# Shaping a nanobody against a Peronospora matthiolae DUF4219 protein

The target is a DUF4219 domain-containing protein from Peronospora matthiolae: MSPKNDSGFKVEPFDGSNYGLWSYKMKMYLMSKGLWGAIAGDETTSAAKEQQAHAAIVLNLRDSQLMHVIDSATAREAWGRLARFHHSHDMANRLC

The starting nanobody is: QVQLVESGGGVVQAGGSLRLSCAASGSTSGIFAMAWYRQAPGNVRRLVAAILVRSDSTNYEDSVRGRFTISRDNAENTVSLQMNSLKPEDTAIYYCNVRWIDLETGETSQSWGQGTQVTVSS

Co-folded model of the target and the binder:
Amino acid sequence: MSPKNDSGFKVEPFDGSNYGLWSYKMKMYLMSKGLWGAIAGDETTSAAKEQQAHAAIVLNLRDSQLMHVIDSATAREAWGRLARFHHSHDMANRLC
Amino acid sequence: QVQLVESGGGVVQAGGSLRLSCAASGSTSGIFAMAWYRQAPGNVRRLVAAILVRSDSTNYEDSVRGRFTISRDNAENTVSLQMNSLKPEDTAIYYCNVRWIDLETGETSQSWGQGTQVTVSS
């Protein structure tokens, strides 16, 4: 048995496709690491956990998506920008 | 910790060119992005250009696209901003920025340079 979660809980870096699936998997990943509080706005989140959540998001973005959030100060800001961009894009596609 | 030293600012006439340079030192292995920001009097500091360490992919503020070029040198951990066709509205304090991940803690962080003045006279 592997003592590390190296094969069973994997999030592919987000390239702009399948935001719904990526964001769901990314949320589960962050929850598994105790980091989702940084996104959810839990005021008890330490600075260290905030910065760890931010790092995890950045490391799971391909370049085009990373550029959308490169100047975000927090994990929550970065997450929110991705959500708004892909929610607006998804809405436009549905209406067209 | 990452320390930054900027150079290359100054006074130039409209239409002229300047090249800014910024050298990173210290614990540089976790750097994933390098950037230039600027702050005009009475305004907030805003992103001008960014470059990703992983791929050298770049992005620019719309007002500088086609006039400014960000680049970096892997061997020297240096980021540069070539500024051509300068306009009076480019007058600002320019700041070097790096974003990095602490390899021991997994935390993001950023470092700022001291700022260098660029003044473009008409």

Both chains are numbered sequentially, without an antibody scheme. Every structure and outcome here is computed, and none has been measured.

The site is a run of helices and loops, where the target's hydrophobic A55, V58, L59, L66, M67 and I70 are bordered by its polar Q51, Q52, H54, D63 and D71. Mutations are always in the binder, and each round is compared with the template, the best design so far.

## Round 1: S55A+N59D

In CDR2, S55 hydrogen-bonds to target D63 and N59 rests on target M67. Here's what S55A+N59D does: it sharply lowers predicted affinity. No reliable pose emerges. Losing the hydroxyl or adding an acid could each be responsible.

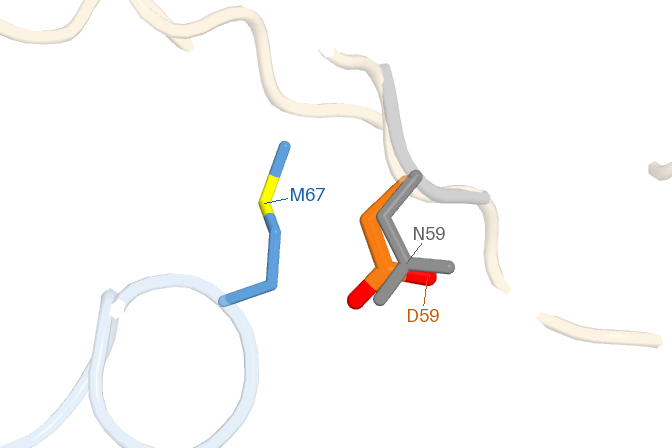
N59D overlaid on the template's pose beside target M67, with the old side chain gray, the new orange and the target blue. Dashes in these pictures mark polar contacts in a single prediction; the text counts only contacts that most of the models share.

## Round 2: L52M+G106T

L52 in CDR2 nestles among target D63, L66, M67 and I70, while G106 in CDR3 skims target Q51, Q52 and A55. Relative to the template, computed affinity falls a long way. The binder has no convincing placement. Flexible methionine may fit less snugly than leucine, but neither mutation is isolated.

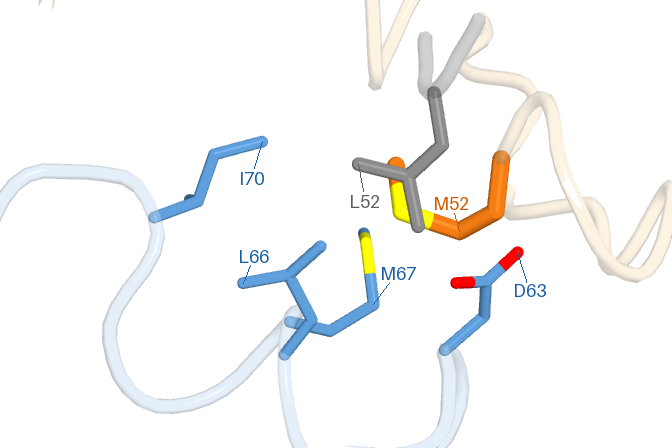
L52M among target D63, L66, M67 and I70.

## Round 3: T108F

T108 in CDR3 hydrogen-bonds to target Q51 and H54 and lies against target H54 and A55. T108F greatly weakens predicted binding. The pose becomes uncertain; perhaps, in this loop, the phenyl ring cannot pack well enough to repay the lost hydroxyl bonds.

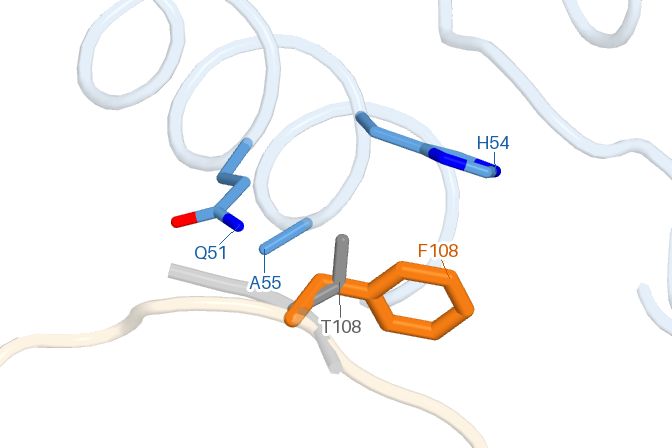
T108F beside target Q51, H54 and A55.

## Round 4: G106L

G106 only grazes target Q51, Q52 and A55. With G106L in place, the target is predicted to be engaged far better, and this becomes the template. Leucine makes equally little contact, but framework Y37 gains a hydrogen bond to target D71, and binder R99 now packs against target I70. Replacing glycine may restrain CDR3 and help seat the whole binder.

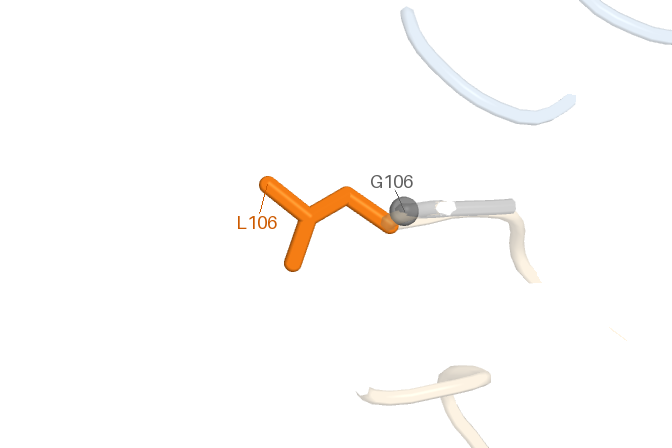
G106L, with no target residue near enough to draw.

## Round 5: S57D

S57 in CDR2 sits at the fringe of target D63 and M67. S57D keeps predicted affinity about the same and is not retained. The aspartate brings a like charge close to target D63, probably tolerable because water can screen a peripheral position.

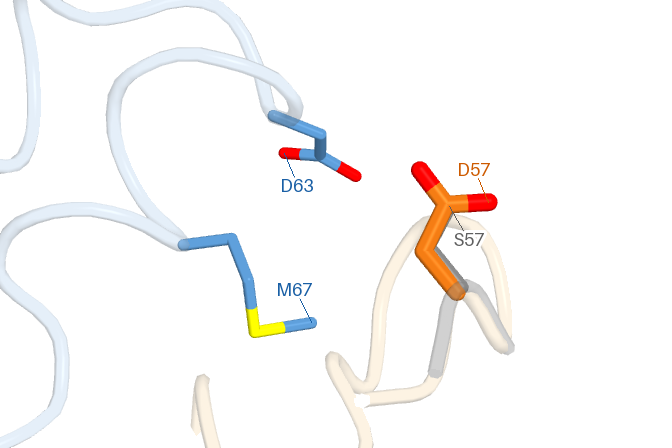
S57D near target D63 and M67.

## Round 6: F32L+R54S

F32 in CDR1 covers target V58, L66 and I70. R54 in CDR2 bonds to the backbone of target L61 and forms a salt bridge with target D63. With F32L+R54S, modelled affinity is much lower. No dependable pose remains, and either the smaller hydrophobe or the missing arginine could be the cause.

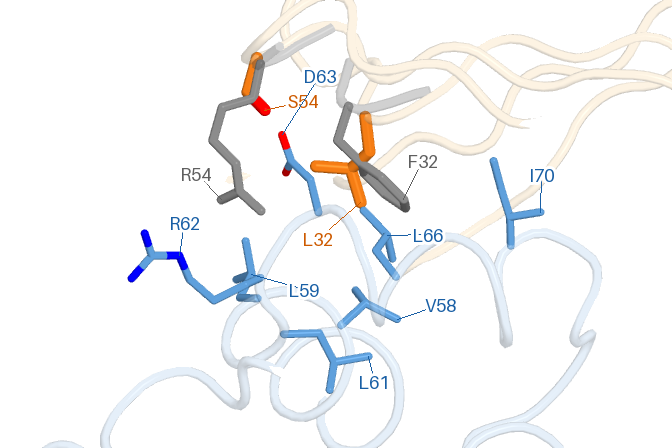
F32L+R54S facing target V58, L61, D63, L66 and I70.

## Round 7: F32N+T58W

F32 lies on that hydrophobic patch, whereas binder T58 in CDR2 hardly reaches target M67. This pair severely impairs predicted binding. The pose is unresolved. Polar asparagine seems a poor match for the patch, though the bulky tryptophan may also interfere.

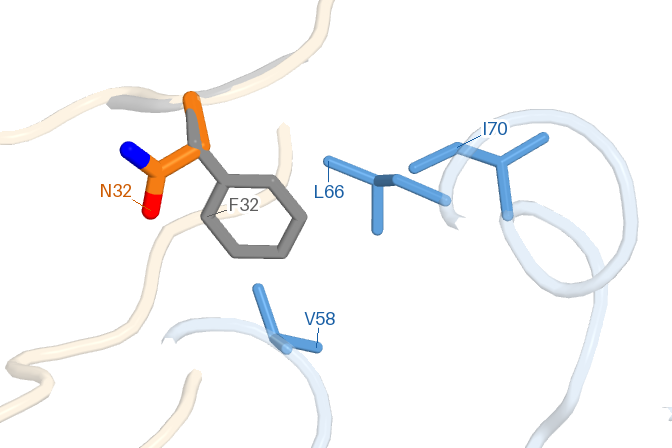
F32N overlaid on the template's pose, with target V58, L66 and I70.

## Round 8: T58S+R99Y

T58 brushes target M67, while R99 in CDR3 bonds to the backbone of target I70 and S72 and leans on that isoleucine. T58S+R99Y greatly weakens computed binding. There is no trustworthy pose. I suspect a rigid ring cannot follow arginine's path, but T58S may contribute.

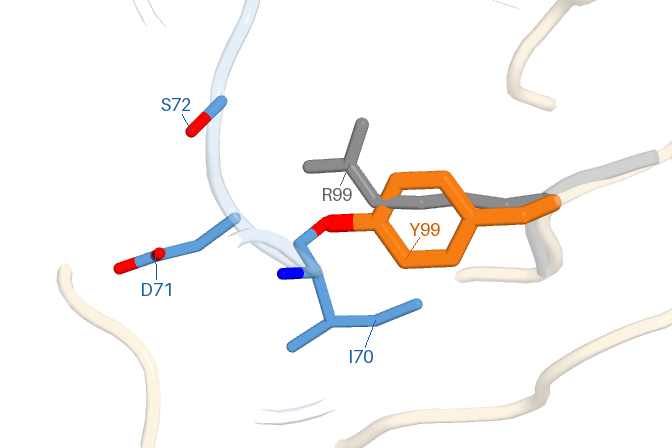
R99Y beside target I70, D71 and S72.

## Round 9: L52A

L52 contacts target D63, L66, M67 and I70. With L52A in place, predicted engagement is far worse. The binder finds no settled position, most likely because a methyl group cannot fill the space leucine occupied.

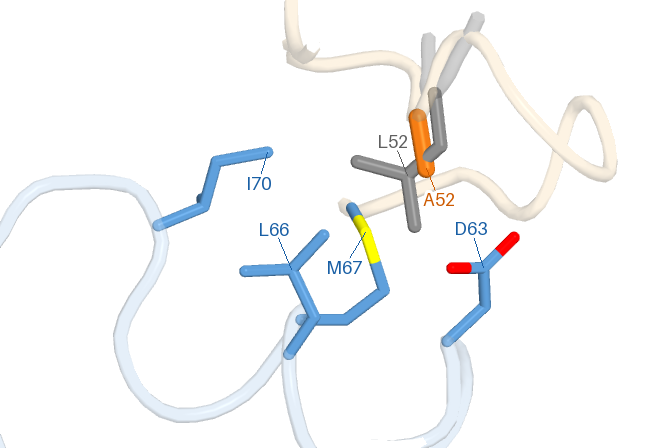
L52A among target D63, L66, M67 and I70.

## Round 10: F32T+T108S

F32 meets target V58, L66 and I70, and T108 holds target Q51, H54 and A55. Together, the mutations lower predicted affinity steeply. S108 keeps most of threonine's contacts, but T32 has no lasting contact, and binder Y37 loses its bond to target D71. That points toward the missing ring, without proving it.

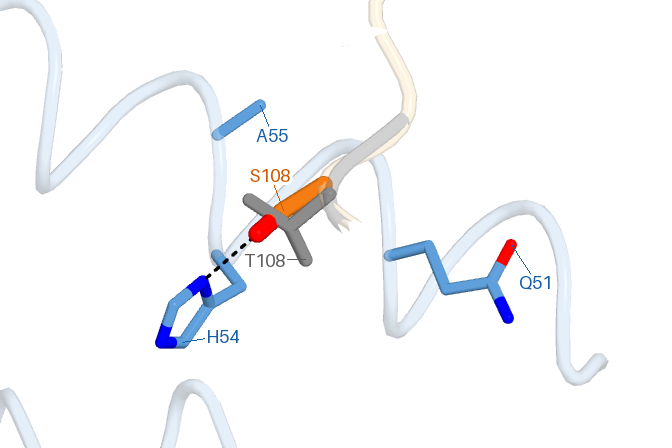
T108S beside target Q51, H54 and A55.

## Round 11: S109G

Consider S109G, at a CDR3 position with no persistent target contact. Expected affinity drops far below the template's. Glycine makes no steady contact either, but packing rearranges: binder L103 gains target L59 and binder L106 gains target Q52 and A55, while binder L52 loses target I70 and binder E107 loses target A48 and Q52. Serine may help maintain the loop's shape.

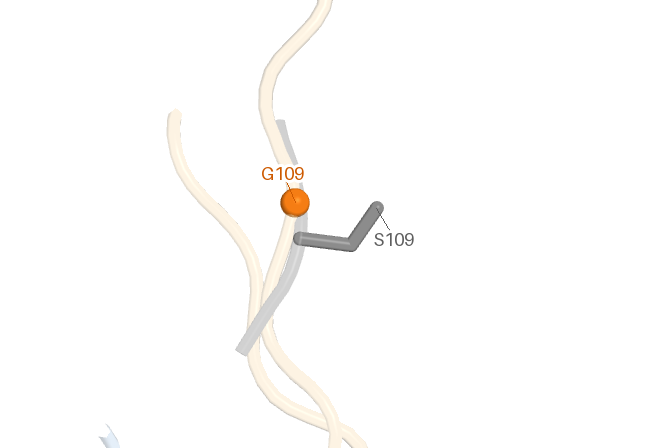
S109G, with no target residue within drawing range.

## Round 12: L106Y

L106 lightly brushes target Q51, Q52 and A55. L106Y impairs modelled binding, so leucine stays. Tyrosine actually gains packing against target L59, and the contacts do not explain the loss.

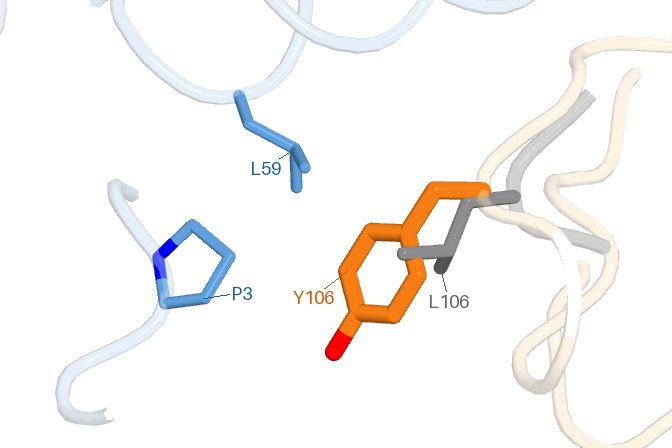
L106Y with target P3 and L59.

## Round 13: R99K+E107R

R99 bonds to the backbone of target I70 and S72, and E107 in CDR3 lies along target A48, Q51 and Q52. R99K+E107R strengthens predicted binding, and both mutations enter the template. K99 gives up the backbone bonds but stays against target I70. R107 preserves the packing and adds a hydrogen bond to target Q51. That bond may help, although the two contributions cannot be separated.

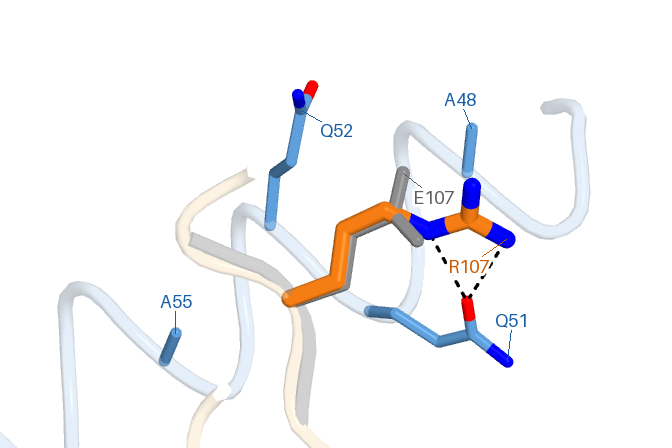
E107R along target A48, Q51, Q52 and A55.

## Round 14: R54E

R54 pairs with target D63 and bonds to the backbone of target L61. With R54E in place, the target is predicted to be engaged about as well, and the template stands. Both interactions vanish and glutamate sits near the like-charged target D63, against which binder S55 now packs. The salt bridge appears dispensable, which casts suspicion on F32L in round 6.

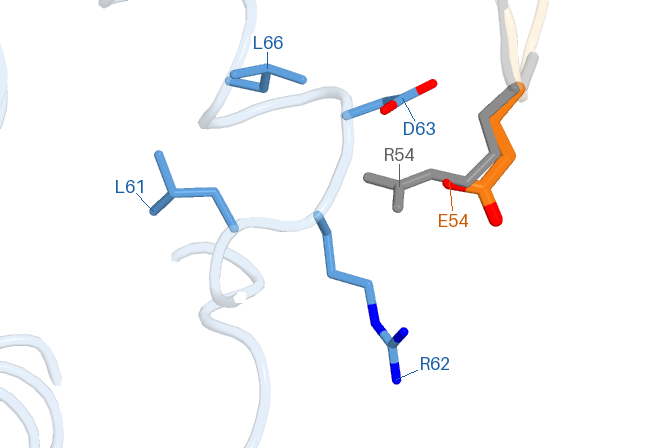
R54E near target L61, R62, D63 and L66.

## Round 15: T108W

T108 hydrogen-bonds to target Q51 and H54 and rests against target H54 and A55. Here's what T108W does: it raises predicted affinity, and is carried forward. The pose shifts, and the hydroxyl's bonds go, but the packing and the backbone bond to target Q51 survive. The broad indole may cover this surface better. Since phenylalanine failed on an earlier template, aromaticity alone is insufficient; ring shape or the intervening CDR3 mutations may matter.

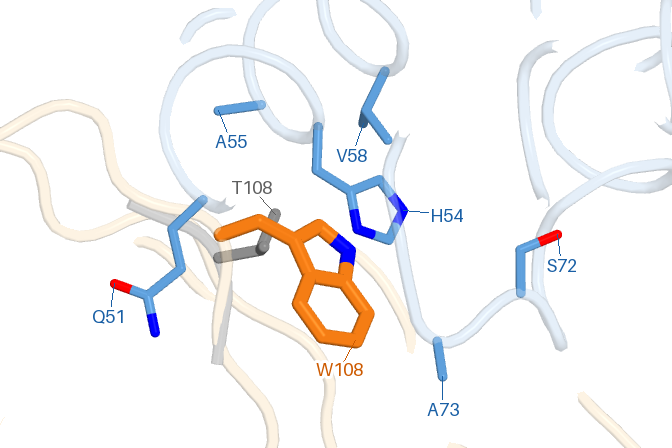
T108W with target Q51, H54, A55, V58, S72 and A73.

## Round 16: S57A

S57 makes only glancing contact with target D63 and M67. With S57A, computed affinity is essentially neither raised nor lowered, so serine stays. Alanine just reaches target M67, and binder W108 picks up target A73. This hydroxyl seems to contribute little.

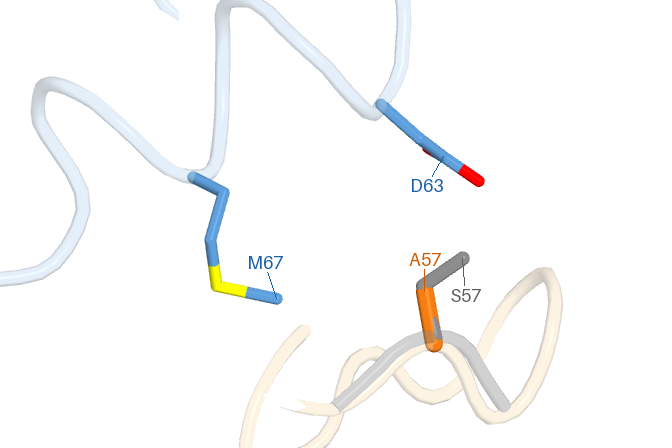
S57A near target D63 and M67.

## Round 17: N59D

N59 rests on target M67. N59D alone doesn't appreciably move predicted binding and is not kept. The similarly sized aspartate preserves that contact. This implicates S55A in round 1, although the template has since changed.

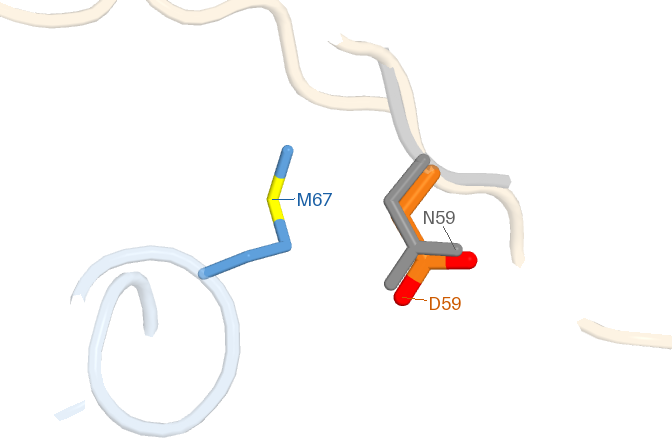
N59D against target M67.

## Round 18: L103A+W108T

L103 in CDR3 has no stable target contact, while W108 engages target Q51, H54 and A55. L103A+W108T greatly weakens predicted binding. The binder adopts a different pose, with T108 against target R62 and hydrogen-bonded to target D63. Because earlier templates held their pose with threonine here, L103 may support the loop indirectly, though it was not tested alone.

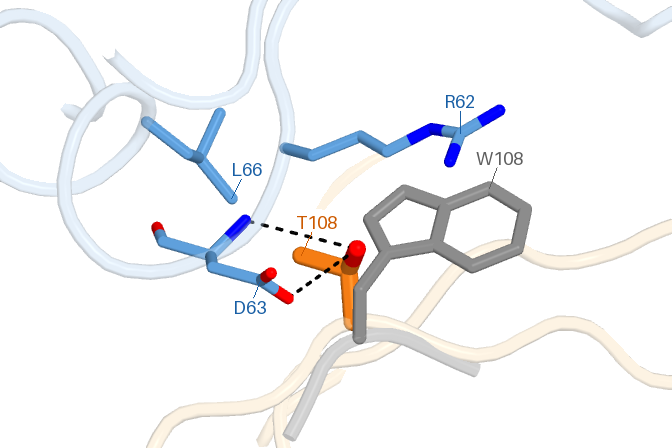
W108T with the old binder overlaid on the new pose, near target R62, D63 and L66.

## The final design and what the target wants

The best design comes from round 15, carries R99K+G106L+E107R+T108W, and is predicted to bind far better than the start, with a confidently modelled interface: QVQLVESGGGVVQAGGSLRLSCAASGSTSGIFAMAWYRQAPGNVRRLVAAILVRSDSTNYEDSVRGRFTISRDNAENTVSLQMNSLKPEDTAIYYCNVKWIDLETLRWSQSWGQGTQVTVSS

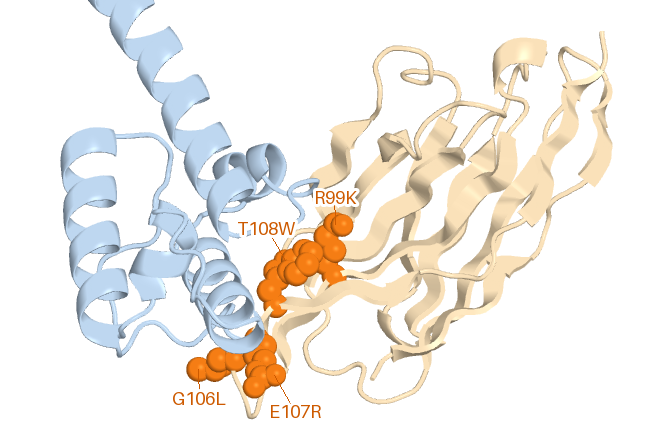
The final complex, with the target pale blue, the binder pale orange and the mutated side chains as orange spheres.

The predictions favor a hydrophobic center, with the binder's aromatic F32 over target V58, L66 and I70, and its branched L52 against target L66, M67 and I70. Binder A33 and I101 add packing but were never varied. Around this center, the favored design offers hydroxyls from S55 to target D63 and from Y37 to target D71.

In CDR3, the predictions favor leucine at 106, the long, basic K99 and R107 taken together, and tryptophan at 108 against target H54 and A55, with its backbone bonded to target Q51. Binder positions 54, 57 and 59 each tolerate an acid, without benefit.

The models argue against shrinking F32 or L52, against glycine at 109, and, less directly, against tyrosine at 99 or trimming L103. Binder residues that scarcely meet this target can still change predicted binding greatly, probably by shaping the loop that does.